Substitutions in a minibinder against a Caballeronia bacteriophage protein

The target is a bacteriophage protein from Caballeronia.

Target sequence: MSLLRKKETASTAGVQFDINAIVAEAQALPKVVQRPTFRDGAVYADAIARSVGMWAYQNAAALKYQGDSVETLTAKIAEVSAQRGEQNRIATEARLAIHKEVGGFEGLHMARLAGLSPTVDPDTFARQRAAEGEAHRLGTEMNNLQPQLHAAKQHEAIKQEAAAIVAALLSVLD

Starting binder sequence: MSDEEYLEYFEKIYENAKRAKVEASEVEDEEEKEEIIEKLVDDAIDLFIAMIDAIEKEEKEKKKKR

Structure prediction before any mutation:
């Protein structure tokens, strides 16, 4: 599968590379840097090489990314999200069971008026607390994955720009 | 980074692209063509990273000498 074909499906990088802009920038440079250094008429090779080098430097973090792919991170976030949703469901069911056991808000109020602690099934309460704790951990995991997903998306976008740069350079210099 | 150093990296990218264009024209299987282009892009990214590392090394050495 071509990286150029993925260009149409990748998320927007916010910066679009245009070979015509590179050529125009090269033509605007002082003539001292417009010498041919390739035998095949690469008349503006110095200026184009500098522009591409500065582009690479400006995008160094995206180019150097070596983490998980967008597909892998998207799937992992979806799995963690589903696990968190199940833990929230377990916690909610346990909380509702406790609420019913104590007689709802009225039962809690009556116990407080009598100076009594409501009777709570310790296993149900433990299940509620465990689910709430796991949901919190999963939420933290999702928060940690989002910057990684953003970095992976930037990497995919910059790879597509690199492919476009190479293709455009061939069309201009050949 | 000097203009000559930029040019050296750029020339490698350009020569690799010319070679890949010839190689891709010699095969009819579209999957093989795509593999050739994908490798070209991966090699270009490696050269871009080498350029970045050279720039960063030069800037780091300038700070030490000041």
């Amino acid at each position: 599968m071509s990286l150029l074909r993925k260009k149409e499906t990748a998320s927007t990088a916010g910066v679009q590379f245009d070979i015509n802009a590179i050529v125009a920038e090269a033509q605007a440079l002082p003539k001292v840097v417009q010498r041919p250094t390739f035998r095949d008429g690469a008349v503006y090779a110095d200026a184009i090489a500098r522009s591409v080098g500065m582009w690479a430097y400006q995008n160094a973090a995206a180019l150097k990314y070596q983490g998980d792919s967008v597909e892998t991170l998207t799937a992992k976030i979806a799995e963690v999200s589903a696990q968190r949703g199940e833990q929230n469901r377990i916690a909610t069911e346990a909380r509702l069971a406790i609420h019913k056991e104590v007689g709802g808000f009225e039962g809690l109020h009556m116990a407080r008026l009598a100076g009594l602690s409501p009777t709570v099934d310790p296993d149900t309460f433990a299940r509620q607390r465990a689910a709430e704790g796991e949901a919190h951990r999963l939420g933290t995991e999702m928060n940690n994955l989002q910057p990684q997903l953003h970095a992976a998306k930037q990497h995919e976008a910059i790879k597509q720009e690199a492919a476009a740069i190479v293709a455009a350079l061939l069309s201009v210099l050949d | 980074m000097s203009d000559e150093e930029y040019l050296e990296y750029f020339e490698k990218i350009y020569e690799n692209a010319k070679r890949a264009k010839v190689e891709a024209s010699e095969v009819e299987d579209e999957e093989e063509k795509e593999e050739i282009i994908e490798k070209l892009v991966d090699d270009a990214i490696d050269l871009f990273i080498a350029m970045i590392d050279a720039i960063e090394k030069e800037e780091k050495e300038k700070k030490k000498k000041r």

All structures and effects on binding described here are computed predictions rather than measurements.

The first mutant changes V to A at position 41, in the binder's second helix, where valine rests against target L3 and A163. It is predicted to be a worse binder than the starting design, which remains the working design. No reliable pose emerges; alanine may leave a hydrophobic space underfilled.

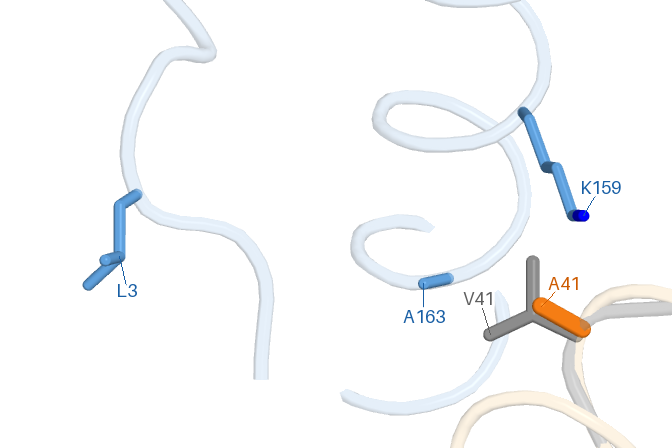
V to A at position 41 near target L3, K159 and A163, with the old side chain gray, the new one orange and target residues blue. In every panel, a dashed line is a polar contact in that particular model; only those that persist from model to model count as bonds in the text.

The next mutant combines E to M at position 11, K to I at 21, I to V at 49 and I to D at 52. Binder E11 grazes target F38, K21 pairs with target D174, and the isoleucines cover target L63, K64, A56 and A60. The mutant likely ranks far below the working design. Its placement is uncertain, and burying aspartate against alanines is one plausible cost.

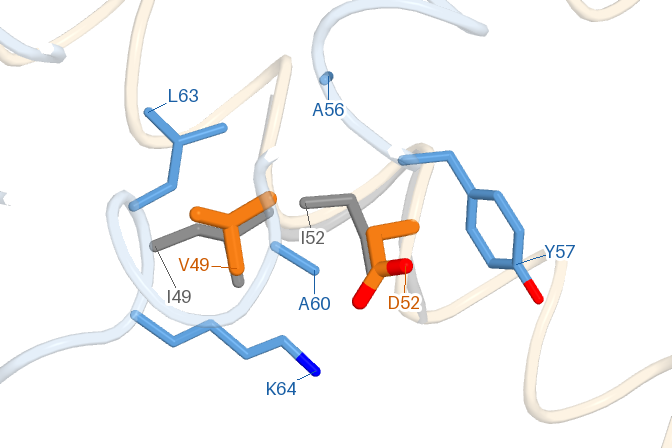
I to D at 52 and I to V at 49, overlaid on the earlier pose beside target A56, A60, L63 and K64.

Another introduces E to G at position 4, L to M at 40, F to L at 48 and E to S at 56. Binder E4 has no stable partner, L40 meets target V166, F48 lies against target V52, W55 and A56, and E56 pairs with target K64. Predicted affinity falls. M40 keeps its contact, but L48 reaches only target A56 and S56 loses the salt bridge; either loss could matter.

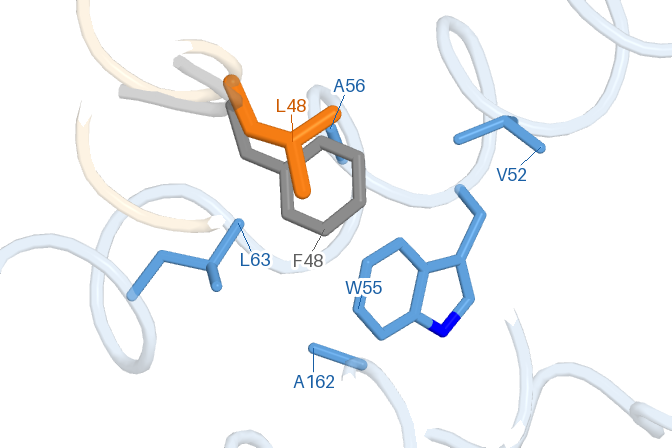
F to L at 48, with target V52, W55 and A56.

F to W at position 10 is tested with I to F at 52. Binder F10, in the first helix, sits among target F38, A45, I48, A49 and L169, while I52 contacts target A56, A60 and K64. The pair weakens predicted binding. The complex cannot be modelled confidently, perhaps because one or both larger side chains crowd the interface.

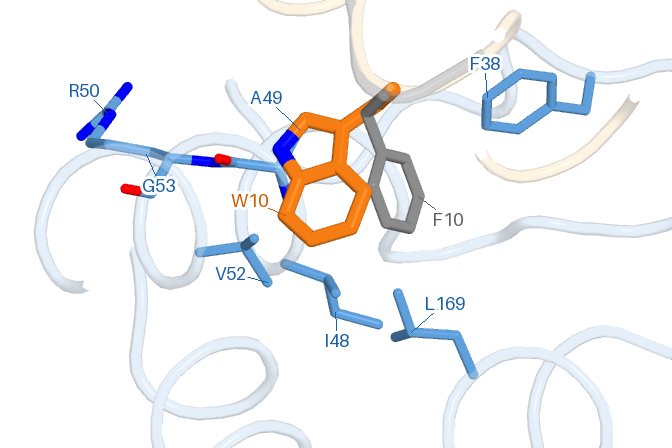
F to W at 10, overlaid on the earlier pose among target F38, I48, A49 and L169.

The following mutant carries D to V at position 3, Y to F at 6 and 14, and I to V at 55. Binder D3 pairs with target R50; the tyrosines touch target A49 and G53, and F38 and L173, respectively; I55 meets target Y57. This is a worse binder in the model. Both phenylalanines preserve the packing, whereas V3 trades the salt bridge for contact with target D46 and V55 loses its partner, making these the likelier causes.

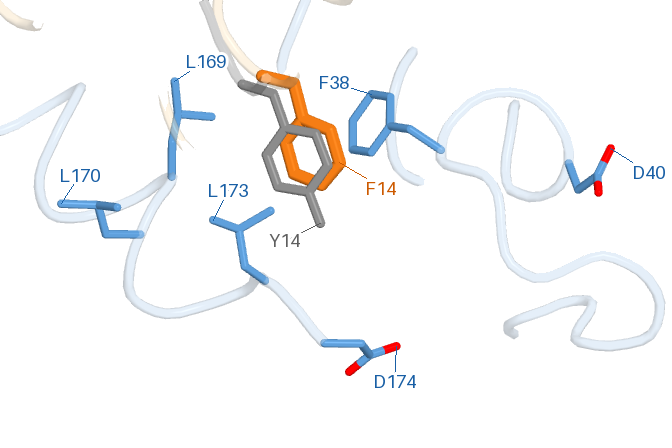
Y to F at 14, with target F38 and L173.

E to K at position 56 reverses a charge that pairs with target K64. The mutant likely ranks below the working design. No dependable pose is found, consistent with attraction giving way to repulsion between lysines.

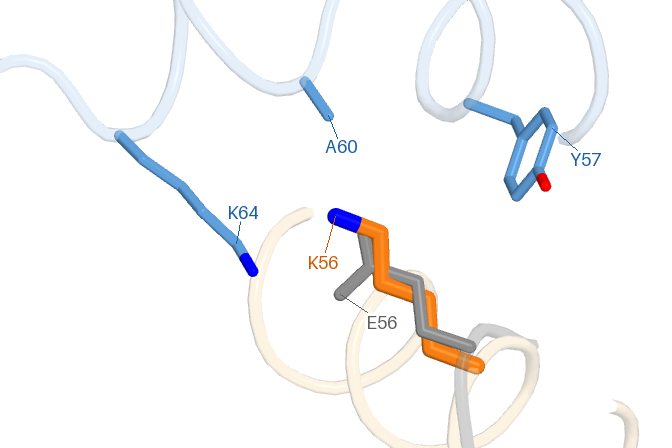
E to K at 56, with target Y57, A60 and K64.

Next come D to L at position 3, K to V at 21, D to E at 42 and F to L at 48. The original residues pair with target R50 and D174, brush target K159, and cover target V52, W55 and A56, respectively. Predicted affinity falls sharply. The pose is unresolved, and removing salt-bridging groups together with an aromatic ring may be too costly.

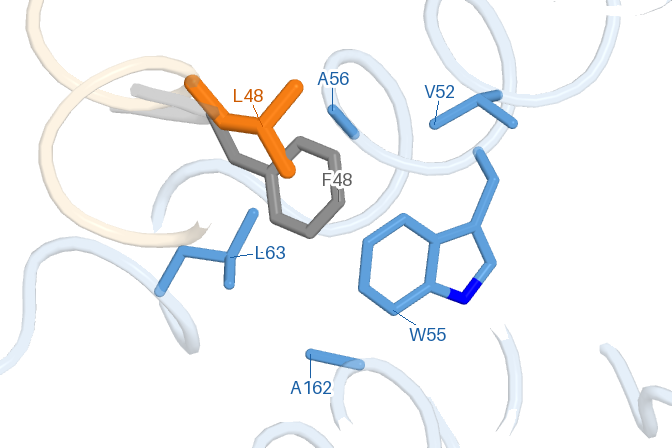
F to L at 48, near target V52, W55, A56 and L63.

I to V at position 52 shortens the side chain facing target A56, A60 and K64. The substitution improves predicted binding and enters the working design. Valine retains both alanine contacts but leaves target K64, while binder F48 loses target A56. These losses do not readily explain the gain.

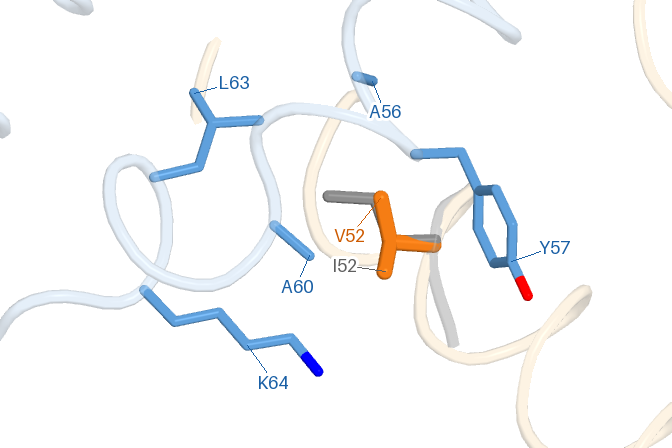
I to V at 52, with target A56, A60 and K64.

On this background, a mutant combines D to L at position 3, K to S at 18, A to M at 44 and V to M at 52. These sites respectively pair with target R50, rest on target L173, graze target V166, and meet target A56 and A60. It is predicted to be a far worse binder. No clear pose results; the methionines may be too long, although the lost charges could also contribute.

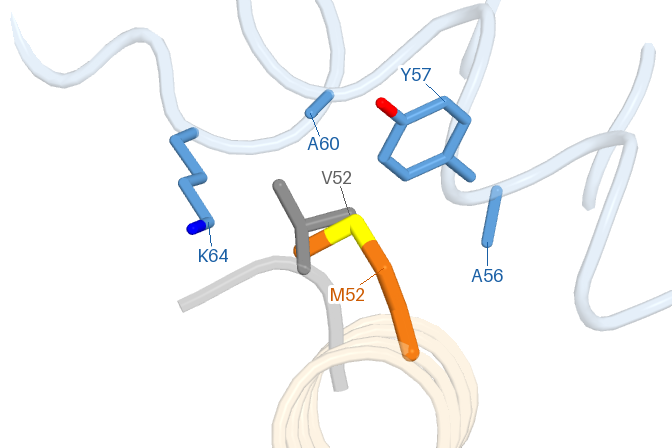
V to M at 52, with target A56, Y57 and A60.

Y to M at position 14 accompanies I to K at 45. Binder Y14 leans on target L173, and I45 on target L63, K159 and A162. The mutant likely ranks far below the working design. It has no trustworthy pose, possibly because the new lysine brings charge into hydrophobic packing beside a target lysine.

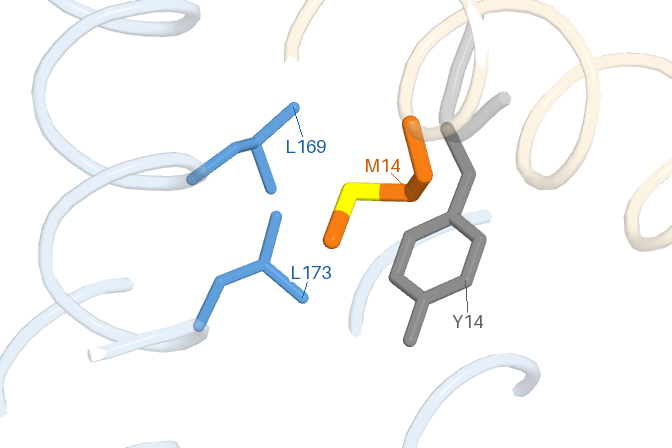
Y to M at 14, with target L169 and L173.

Y to Q at position 6 and I to F at 49 alter residues touching target G53, and target L63 and K64, respectively. Computed affinity drops steeply. The binder cannot be placed with confidence. Glutamine may cover the exposed backbone at glycine less well than a ring, or phenylalanine may be too bulky.

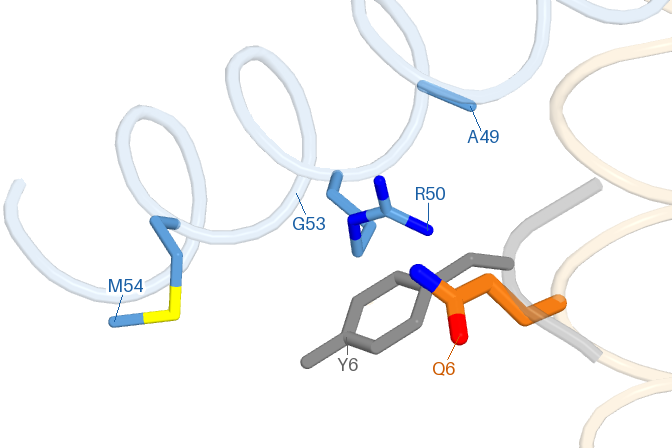
Y to Q at 6, overlaid on the earlier pose near target A49, R50 and G53.

A further mutant has F to Y at position 10, L to A at 40, F to M at 48 and I to M at 49. Binder F10 contacts target A45, I48, A49 and L169; L40, target V166 and L170; F48, target V52, W55, A162 and I165; and I49, target L63 and K64. The combination greatly weakens predicted binding. Y10 and M49 keep their partners, but A40 disengages, M48 loses target I165 and binder Y6 leaves target G53. Thinner packing or a buried hydroxyl could be responsible.

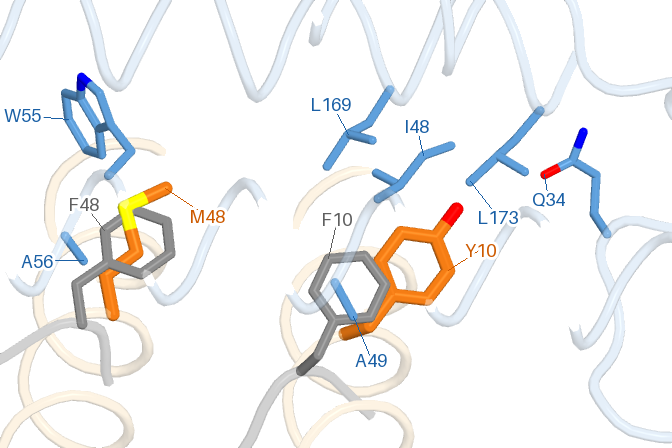
F to Y at 10 and F to M at 48, with target I48, A49, W55 and L169.

D to M at position 3, Y to R at 6, M to F at 51 and E to F at 56 are tested together. The acidic residues pair with target R50 and K64, while binder Y6 and M51 both touch target G53. The model gives a far worse binder. No convincing pose remains; neither salt bridge can form, and arginine near target R50 may add repulsion.

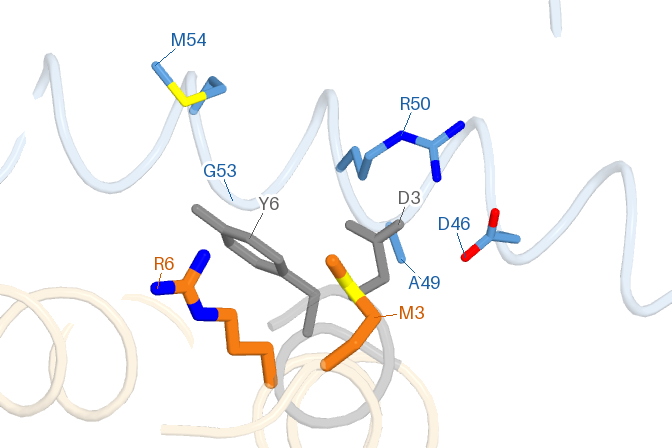
Y to R at 6 and D to M at 3, overlaid on the earlier pose near target D46, R50 and G53.

A to I at position 44 enlarges a residue that only skims target V166. The mutant likely ranks below the working design. I44 now presses on that valine, and binder V41, F48 and E56 gain target K159, A56 and Y57. However, binder L40, V41 and I45 lose target V166, A163 and A162, suggesting that the added bulk displaces its neighbours.

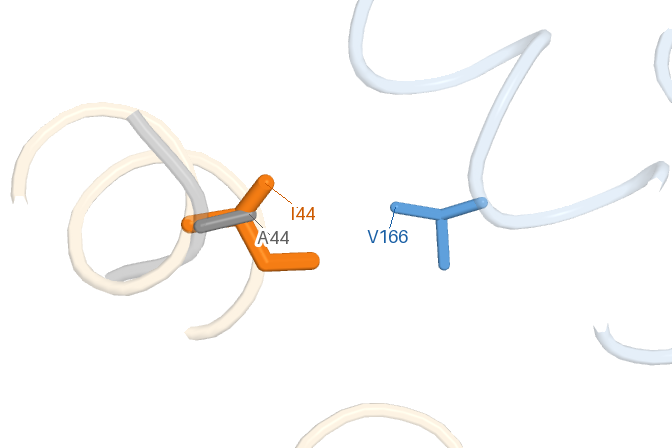
A to I at 44 beside target V166, with the old binder overlaid on the new pose.

Another mutant joins D to E at position 3, F to W at 10, L to W at 40 and D to N at 42. Binder D3 pairs with target R50, F10 occupies the patch around target I48 and A49, L40 meets target V166 and L170, and D42 has no lasting contact. Predicted affinity falls substantially. The pose is indeterminate, with crowding by tryptophan again a possible cause.

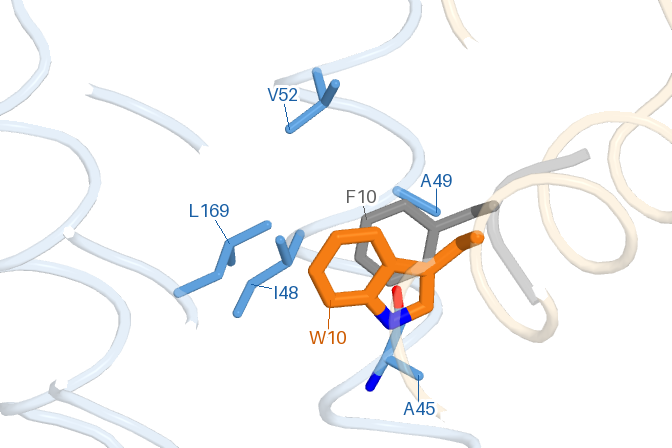
F to W at 10, with target A45, I48, A49 and L169.

A to L at position 24, in the first helix, and R to Q at 66, the terminal residue, replace side chains with no consistent target contact. They improve predicted binding, and both join the working design. L24 lightly touches target L170 while Q66 stays free. Leucine may extend the hydrophobic interface, though its effect is not isolated.

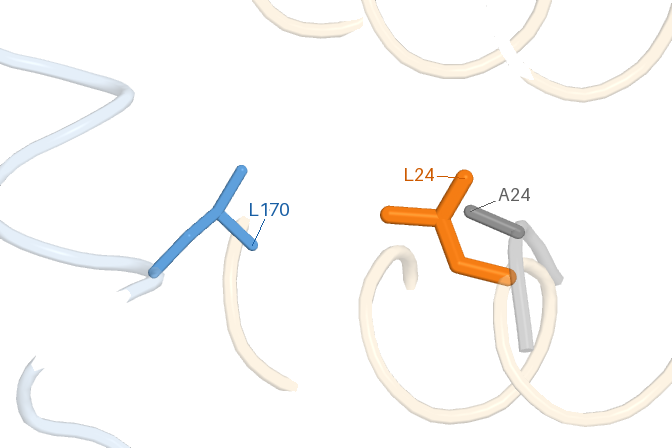
A to L at 24, with target L170.

The next mutant adds E to K at position 8, I to L at 13, L to A at 40 and L to V at 47. Binder E8 and L47 lack stable target partners, I13 brushes target L169, and L40 lies against target V166 and L170. It is predicted to be a better binder and becomes the working design. K8 and V47 remain free, L13 grazes target V52 and L169, A40 only skims target V166, and binder M51 gains target V52. The helices may settle differently, but alanine at 40 also appeared in a much poorer mutant, so no single substitution can be credited.

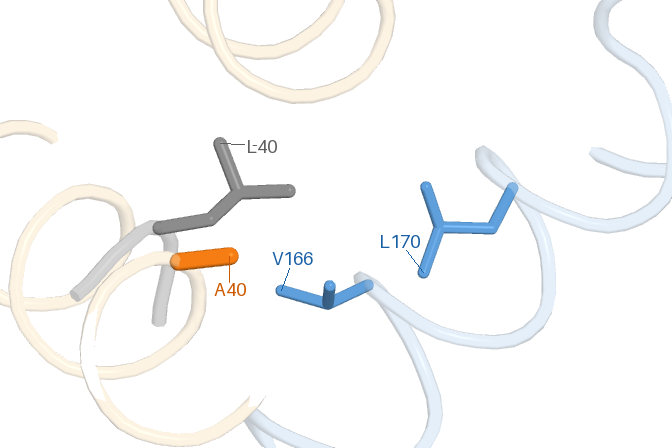
L to A at 40, with target V166 and L170.

V to I at position 52 restores the original residue where valine now contacts target A56, Y57, A60 and K64. The mutant likely ranks alongside the working design, which is retained. Isoleucine adds target L63, and binder F48 regains target A56, without evident benefit. Valine's earlier advantage thus appears to depend on the surrounding sequence.

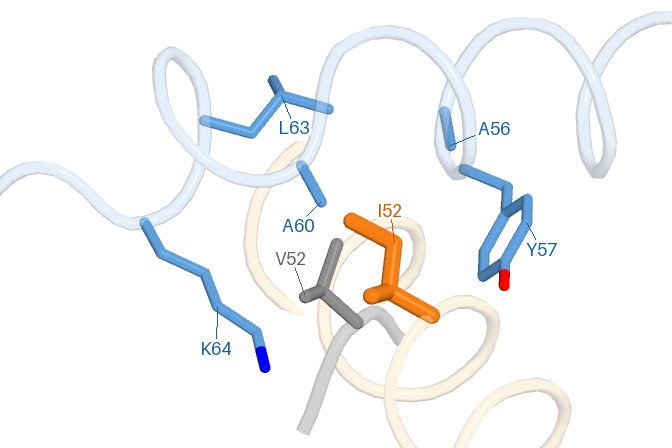
V to I at 52, with target A56, Y57, A60, L63 and K64.

The best design overall therefore carries K8, L13, L24, A40, V47, V52 and Q66. It has a confidently modelled interface and is predicted to bind far better than the starting design.

Final binder sequence: MSDEEYLKYFEKLYENAKRAKVELSEVEDEEEKEEIIEKAVDDAIDVFIAMVDAIEKEEKEKKKKQ

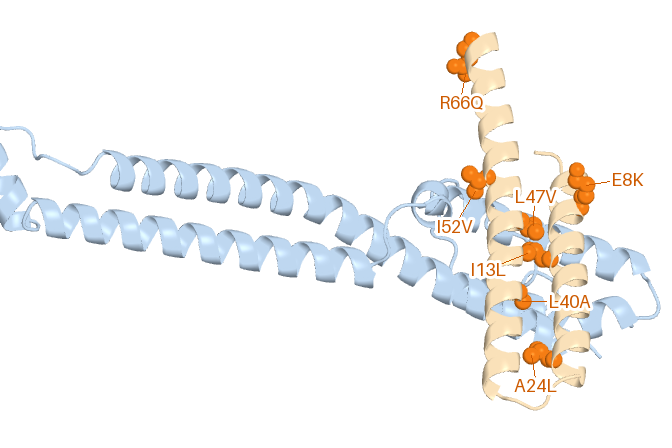
The final complex, with the target pale blue, the binder pale orange and side chains that differ from the start as orange spheres.

For this target, the predictions favor closely fitted hydrophobic side chains on both binder helices. Phenylalanines at 10 and 48 cover the surface around target I48, A49, V52 and W55, supported by aromatic residues at 6 and 14. Branched aliphatic residues at 41, 45 and 49 meet target A163, A162 and L63, valine or isoleucine suits 52, and leucine at 24 reaches target L170. Around this core, the predictions favor acidic residues at 3, facing target R50, and at 53 and 56, facing target K64; binder D42 also pairs with target K159, and K21 hydrogen-bonds to the target backbone. Single substitutions argue against shrinking 41, enlarging 44 or placing a positive charge at 56. Combined mutants suggest, less firmly, avoiding other residues at 10 and 48, charges at 45 and 52, and long or aromatic side chains at 49 and 52.